# Fitting a Three-Helix Minibinder to the Nonpolar Face of an ABM Domain

## The target surface and the starting design

The surface of interest on this target combines two helices, the edge of a sheet and several loops. One helix presents Gly77, Ile80, Phe81, Val84 and Phe85, with the charged Glu76, Asp83 and Arg87 among them. The other presents Phe124 and Trp127 together with the polar or charged Lys128, Glu131, Gln134 and His135. Strand residues Ala67, Asn69, Ile71, Val114, Thr116 and Val156 add a mostly nonpolar area, and loops supply Arg88 to Lys91 and Ser150 to Ala154. The surface is therefore largely greasy and rich in aromatic rings, but charge is never far away.

The target was the ABM domain-containing protein from Bacillaceae, and the sequence used may be one domain of it.

Target sequence: MTAHFTSGTTEFLRQLKAKEQAKIWVFEGPEGALAYTEEPNAANFTTPRTYERVTGTGDLPEEGYIAINNIPVTDEGRPIFEDVFKRRAGKIDQTPGFKALRVLRPKSGNTYLVLTAWESKQHFEDWKKSEAFQHAHKKDSNQPKKPPFSAGPAYVTTYQIDVEE

The binder was a 70-residue minibinder with three helices joined by short loops.

Starting binder sequence: DEEESEEEEEQFERLKELFMEMLDEYMANGGNDPELFMQMLKLLRFMMQNFPDFEGEIFELFFQLLFFNQ

Predicted complex (target, then binder):
Amino acid sequence: MTAHFTSGTTEFLRQLKAKEQAKIWVFEGPEGALAYTEEPNAANFTTPRTYERVTGTGDLPEEGYIAINNIPVTDEGRPIFEDVFKRRAGKIDQTPGFKALRVLRPKSGNTYLVLTAWESKQHFEDWKKSEAFQHAHKKDSNQPKKPPFSAGPAYVTTYQIDVEE
Amino acid sequence: DEEESEEEEEQFERLKELFMEMLDEYMANGGNDPELFMQMLKLLRFMMQNFPDFEGEIFELFFQLLFFNQ
Repeated sequence: MTAHFTSGTTEFLRQLKAKEQAKIWVFEGPEGALAYTEEPNAANFTTPRTYERVTGTGDLPEEGYIAINNIPVTDEGRPIFEDVFKRRAGKIDQTPGFKALRVLRPKSGNTYLVLTAWESKQHFEDWKKSEAFQHAHKKDSNQPKKPPFSAGPAYVTTYQIDVEE
Repeated sequence: DEEESEEEEEQFERLKELFMEMLDEYMANGGNDPELFMQMLKLLRFMMQNFPDFEGEIFELFFQLLFFNQ
């Protein structure tokens, strides 16, 4: 099963969503806007970025909040990373406001996407602050090695699902 | 013959503490240490293989690694 993204302005992506027969979500955030589909005809996207679903649970809602973790994984790490997800999803499925999980393997490159969908931004923020992440280290740390462009750390991008009408 | 589930839980909790220490170091570097990330994945896999009854907690640790935020 595949998943596809394309980037654009919110207005352009709304027009794409309205024009296409496929189910398309528009994600709008400070990093820009994305269109997302799980339909096989993603070739109608202008410049599609395609992923394979490693695992997933739940259904993406019509409205809500999306968090995408962008995780560079070395070739050696890929089977280990995916093996961790082969188990049960654990207790996130029971977390208030959780709607969906998608673990997406890149067709090219080494950056996996872990997409979670939430009823609201507050539910995502509450989950981050819960017992599952209780000892967040403050970022007041010394960094002897600065990675200007060479190491792409894992990073999270966040979006609101654009509501039709 | 019941193994001491209390001892299994104690060992699991020590591995969880080790993971949290590694996570603290990883976050202190801004999540930008691929070797440490790999070691954390290997630890999670080891815990999954040897402590299947704690699979839910292990998955939550994994999600903390994936979604840490300041």

Nothing here was measured: the structures were computed, and each reported effect rests on how a structure prediction model rated the interface. The starting binder could not be placed on the target with confidence, so its contacts were unknown. It served as the first template.

## Met38Lys

This mutant changed Met38, in the binder's helix 2, to lysine. The change was expected to reduce affinity, and the template was kept. Neither version could be placed reliably, so no contacts account for the result. One possible reason is that a charged side chain replaced a nonpolar one that was better suited to a greasy surface.

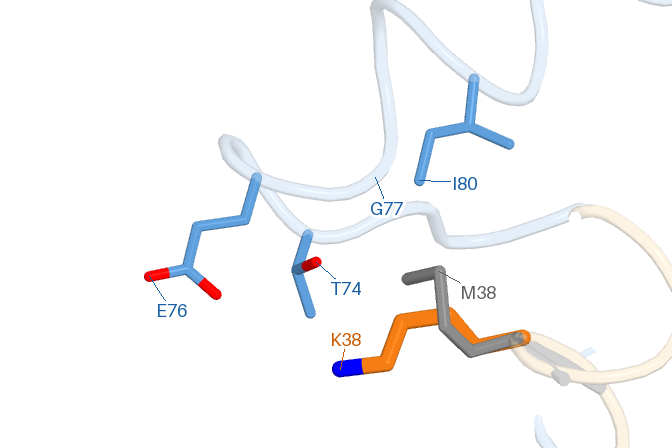
Close-up of Met38Lys, with the old side chain in gray, the new one in orange and target residues Thr74, Glu76, Gly77 and Ile80 in blue. Only one of the repeated predictions is pictured each time, with dashes for its possible hydrogen bonds; the description keeps to bonds found in a majority of the models.

## Phe62Val

Here Phe62, in the binder's helix 3, became valine, which is smaller and has no ring. Affinity was expected to stay about the same, and the template did not change. Both side chains are nonpolar, which may be why little was lost. Without a dependable pose, however, the contacts of either one remained unknown.

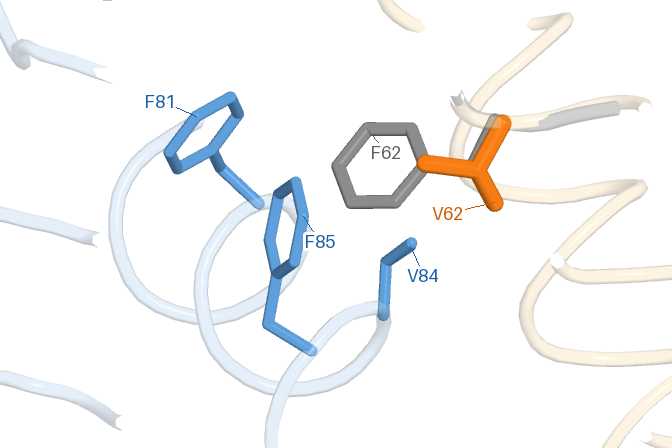
Close-up of Phe62Val with target residues Phe81, Val84 and Phe85.

## Phe37Ile

The next mutant replaced Phe37, in the binder's helix 2, with isoleucine. It was expected to reduce affinity, so phenylalanine stayed in the template. The change kept the side chain nonpolar but removed its aromatic ring, which suggests that the ring was useful. The uncertain pose left that idea without support from contacts.

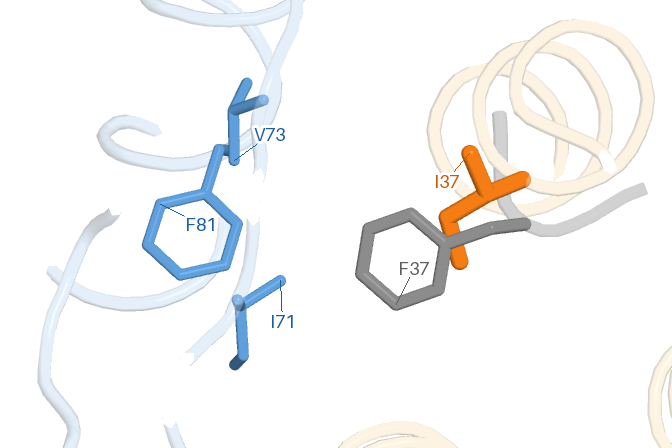
Close-up of Phe37Ile with target residues Ile71, Val73 and Phe81.

## Glu55Leu

Glu55, near the start of the binder's helix 3, was changed to leucine. No real shift in affinity was expected, and the template kept its glutamate. The change swapped a negative charge for a nonpolar side chain, yet neither seemed to matter much here. With no trustworthy pose, the contacts could not say why.

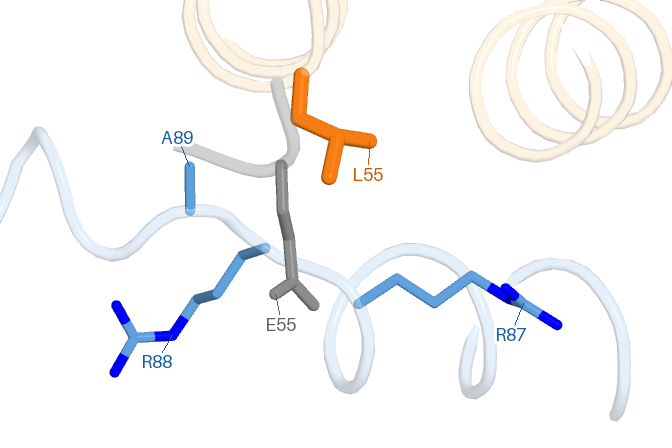
Close-up of Glu55Leu with target residues Arg87, Arg88 and Ala89.

## Gln64Glu

In this mutant Gln64, in the binder's helix 3, became glutamate, which is similar in size but negatively charged. The change was expected to leave affinity roughly where it was, and glutamine remained in the template. The added charge brought no clear gain or penalty, and the pose was too uncertain to show what either side chain met.

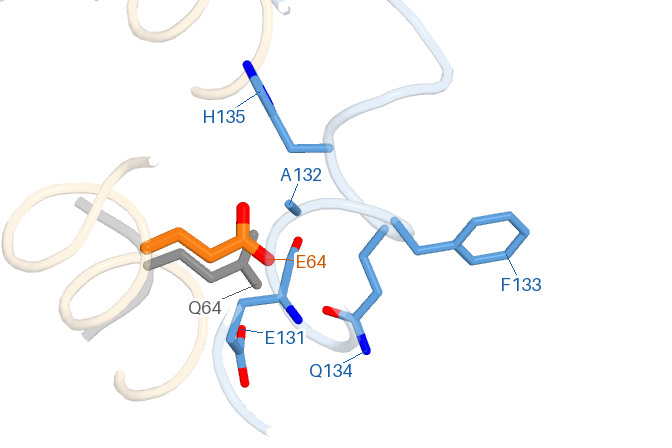
Close-up of Gln64Glu with target residues Glu131, Ala132, Phe133, Gln134 and His135.

## Asn29Ser

Asn29, toward the end of the binder's helix 1, was changed to serine. Affinity was expected to be essentially unaltered, and the template stood. One small polar side chain replaced another, which may explain the flat result, although no contact could be assigned to either.

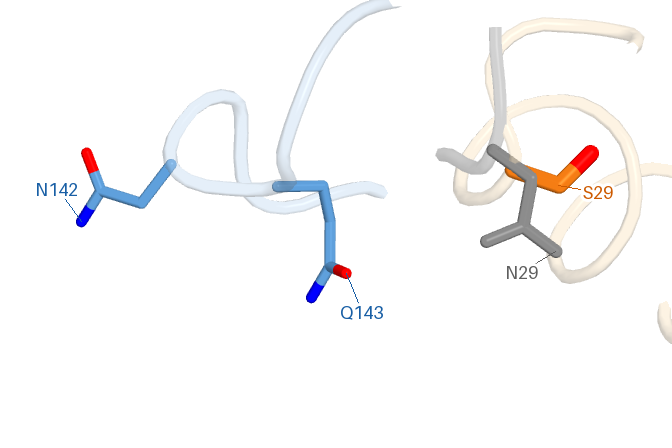
Close-up of Asn29Ser with target residues Asn142 and Gln143.

## Met38Leu

Position 38 in the binder's helix 2 was changed again, this time from methionine to leucine. The mutant was expected to enhance affinity, and it became the new template. The binder could now be placed with confidence, and Leu38 packed against the target's Glu76. Leucine kept the position nonpolar where lysine had added charge, which may be part of the reason. Why it surpassed methionine is less clear, since the earlier contacts were unknown.

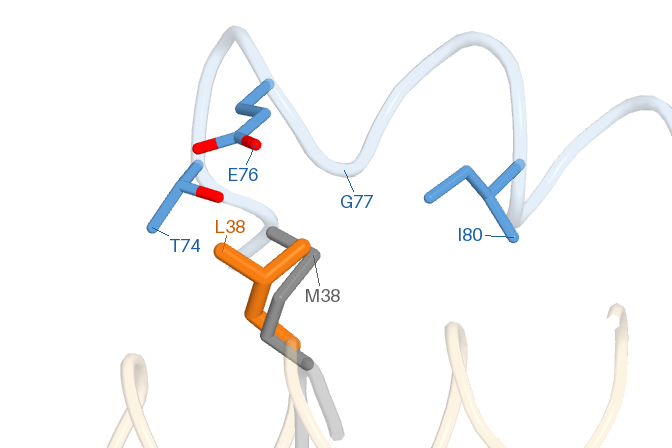
Close-up of Met38Leu with target residues Thr74, Glu76, Gly77 and Ile80.

## Phe67Trp

Phe67, near the end of the binder's helix 3, was changed to tryptophan. This too was expected to enhance affinity, and Trp67 was carried forward alongside Leu38. Phe67 had packed against the target's Asn69 and Trp127. Trp67 kept both contacts and added Ala67, Phe124 and Val156. Its larger aromatic surface probably suited this mostly nonpolar area, even though the binder's Phe37 lost its contact with the target's Phe81.

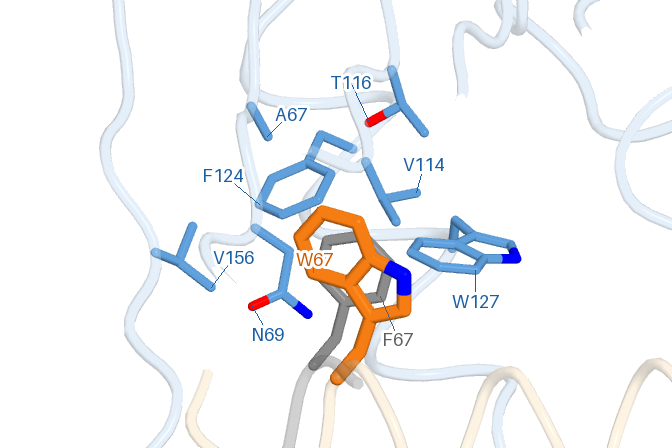
Close-up of Phe67Trp with target residues Ala67, Asn69, Val114, Thr116, Phe124, Trp127 and Val156.

## Leu41Pro

This mutant placed proline at position 41, within the binder's helix 2, in place of leucine. It was expected to reduce affinity, and the template kept Leu41. The leucine had packed against the target's Gly77, Ile80 and Phe81, whereas Pro41 made only slight contact with Ile80 and Val84. The binder's Phe62 also lost Phe81. New contacts from the binder's Leu44, Leu61 and Phe63 did not make up for this. Proline fits poorly inside a helix, which is a likely cause.

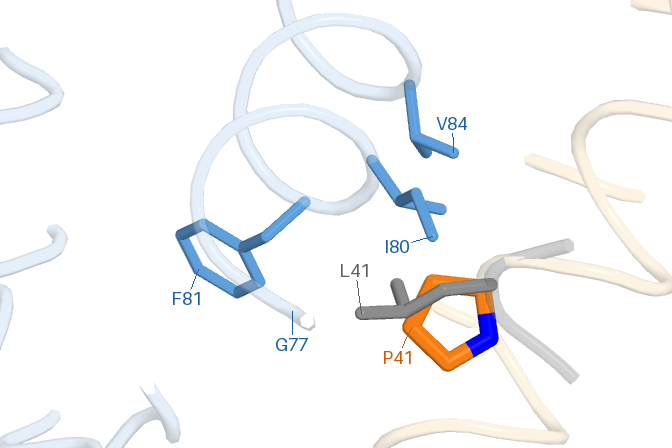
Close-up of Leu41Pro with target residues Gly77, Ile80, Phe81 and Val84.

## Leu66Arg

Leu66, in the binder's helix 3, was changed to arginine. The change was expected to reduce affinity and was not adopted. In the template, the backbone of Leu66 hydrogen bonded to the target's Asn69 while its side chain packed against Ile71 and Phe85. All of these contacts disappeared as the predicted pose shifted, and Arg66 packed against Ala154 instead. The binder's Trp67 lost Ala67, and its Gln70 lost Val156. A positive charge was probably a poor match for the nonpolar neighbors of Leu66.

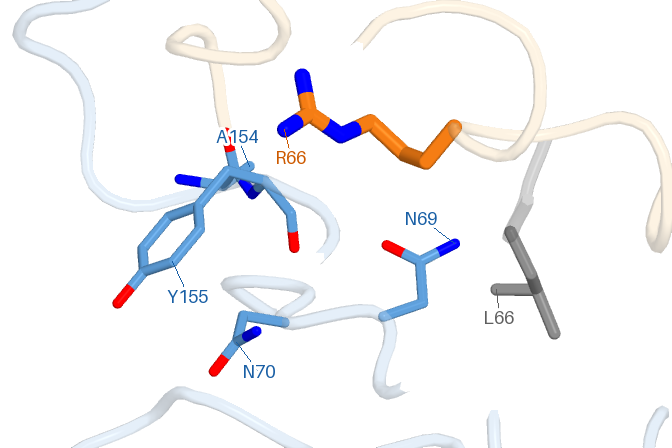
Close-up of Leu66Arg, with the old binder laid onto the new pose, and target residues Asn69, Asn70, Ala154 and Tyr155.

## Leu66Tyr

The same leucine was then changed to tyrosine. This mutant was likewise expected to reduce affinity, and Leu66 stayed in the template. The backbone hydrogen bond to the target's Asn69 survived, but the packing against Ile71 and Phe85 did not, and the pose shifted again. The binder's Phe37 regained the target's Phe81, without rescuing the result. The bulkier, partly polar side chain may simply not have fitted where leucine did.

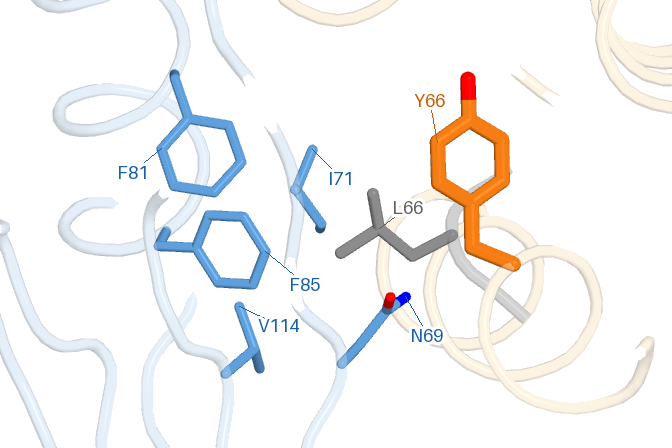
Close-up of Leu66Tyr with target residues Asn69, Ile71, Phe81, Phe85 and Val114.

## Gln64Val

Gln64 in the binder's helix 3 was changed once more, now to valine. Affinity was expected to remain about the same, and glutamine was retained. Its packing against the target's Phe133 gave way to a slight touch on Glu131, while the binder's Asn32 gained contact with Gly152. These small exchanges may have offset each other.

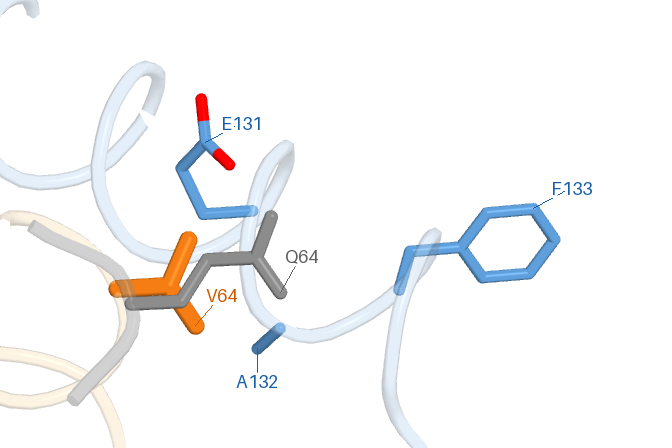
Close-up of Gln64Val with target residues Glu131, Ala132 and Phe133.

## Phe68Pro

Phe68, near the end of the binder's helix 3, was changed to proline. The mutant was expected to reduce affinity, so the template was left alone. Phe68 had made only faint contact with the target's Phe133, and Pro68 made no lasting contact at all. Elsewhere, the binder's Leu23 gained His135 and its Phe37 gained Phe81, but its Gln70 lost Val156. Direct contacts explain little here. Proline may have disturbed the end of the helix.

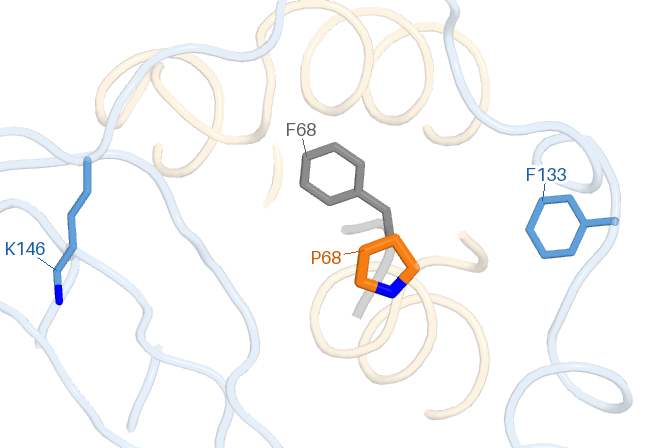
Close-up of Phe68Pro with target residues Phe133 and Lys146.

## Phe62Met

Phe62 in the binder's helix 3 was changed to methionine. This was expected to reduce affinity, and phenylalanine was kept. Both side chains packed against the target's Phe81, Val84 and Phe85, so the list of direct contacts did not change. Nearby, however, the binder's Leu41 lost Gly77 and its Phe63 lost Phe85. Losing the aromatic ring may have weakened the packing. The neutral result for valine came before there was a reliable pose, so it offers only a loose comparison.

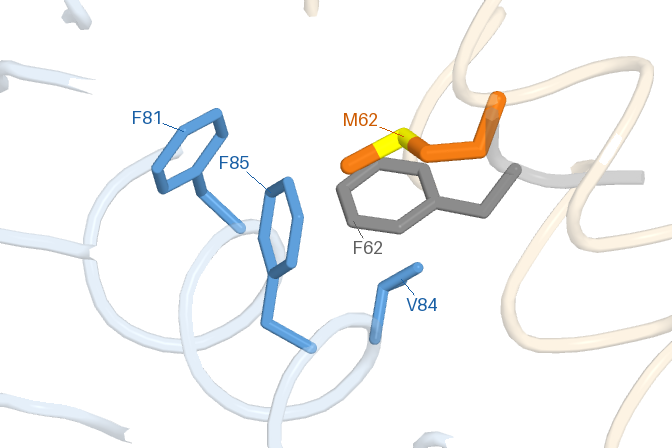
Close-up of Phe62Met with target residues Phe81, Val84 and Phe85.

## Leu41Met

At position 41 in the binder's helix 2, leucine was changed to methionine. The change was expected to reduce affinity, and Leu41 remained. Met41 still packed against the target's Ile80 and Phe81, but exchanged Gly77 for Val84, while the binder's Phe37 gained Phe81. The number of contacts does not explain the loss. Perhaps the longer, more flexible side chain filled the space less well.

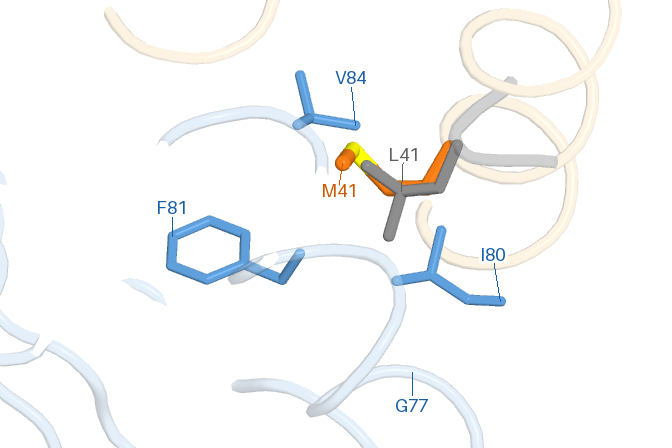
Close-up of Leu41Met with target residues Gly77, Ile80, Phe81 and Val84.

## Phe63Met

Phe63, in the binder's helix 3, was changed to methionine. The mutant was expected to enhance affinity by a large margin, and Met63 joined Leu38 and Trp67 in the template. Phe63 had packed against the target's Phe85, Ile92 and Trp127, and Met63 kept only Trp127. Meanwhile, the binder's Leu23 packed against His135, its Asn32 packed against Gly152, and its Gln64 hydrogen bonded to Gln134. A flexible nonpolar side chain may have let the surroundings settle better, but the contacts do not fully account for so large an effect.

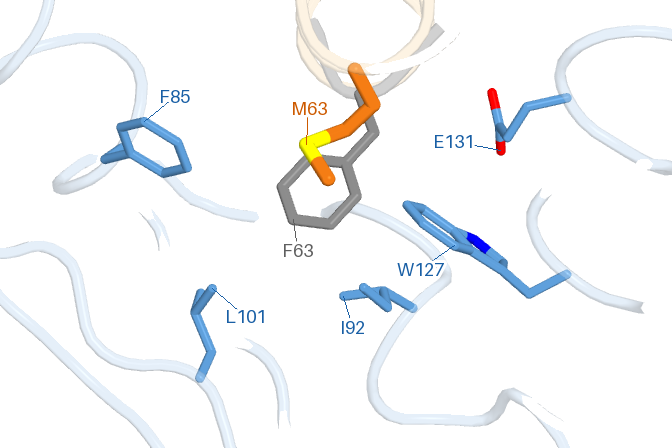
Close-up of Phe63Met with target residues Phe85, Ile92, Leu101, Trp127 and Glu131.

## Phe51Leu

Phe51, in the loop between the binder's helices 2 and 3, was changed to leucine. It was expected to reduce affinity, and phenylalanine was kept. Neither side chain had a lasting contact with the target. The mutant even gained hydrogen bonds from the binder's Gly31 to Ala154 and from its Asn32 to Ser150, as well as packing between its Phe37 and the target's Phe81. The interface therefore leaves the loss unexplained. Phe51 may instead have supported the binder's own fold.

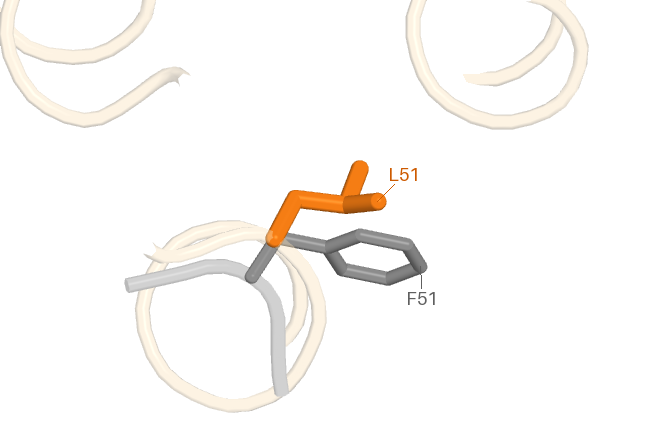
Close-up of Phe51Leu, where no target residue is close enough to be drawn.

## The final design

The best design carried three changes, Met38Leu, Phe67Trp and Phe63Met. It was expected to bind far more strongly than the starting binder, and its predicted pose was confident.

Final binder sequence: DEEESEEEEEQFERLKELFMEMLDEYMANGGNDPELFLQMLKLLRFMMQNFPDFEGEIFELFMQLLWFNQ

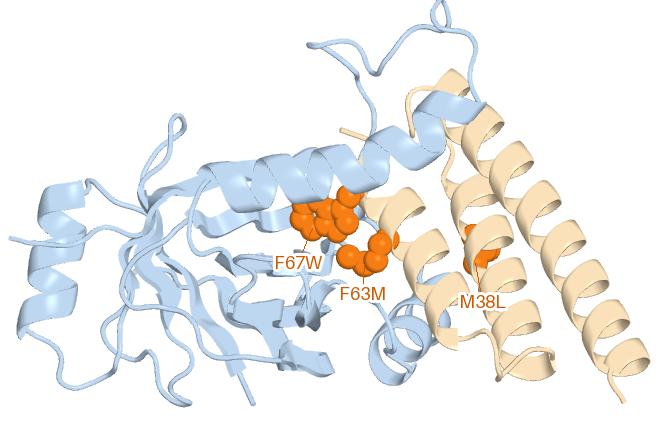
The whole final complex, with the target in pale blue, the binder in pale orange and the side chains that differ from the start shown as orange spheres.

## What this target wants from a binder

The predictions favored a nonpolar core carried by the binder's helices 2 and 3, with a specific shape at each position. Position 41 favored leucine, facing the target's Gly77, Ile80 and Phe81, over methionine or proline. Position 66 favored leucine, facing Ile71, Phe81 and Phe85, over arginine or tyrosine. Position 62 favored phenylalanine over methionine once the pose was reliable. Position 67 rewarded the broad aromatic surface of tryptophan, and position 63 favored methionine against Trp127. At position 38, leucine was preferred to methionine, and lysine fared worse than methionine.

Polar side chains appeared useful around this core. In the final model, the binder's Lys42 formed a salt bridge with the target's Glu76, Asp24 hydrogen bonded to His135, and Glu60 hydrogen bonded to the backbone of Lys91. None of these was tested by a change. Position 64 seemed tolerant, since glutamate and valine were both about neutral.

The predictions advised against proline at positions 41 and 68, and against charge at positions 38 and 66. They also favored keeping phenylalanine at positions 37 and 51, although the contacts do not establish why.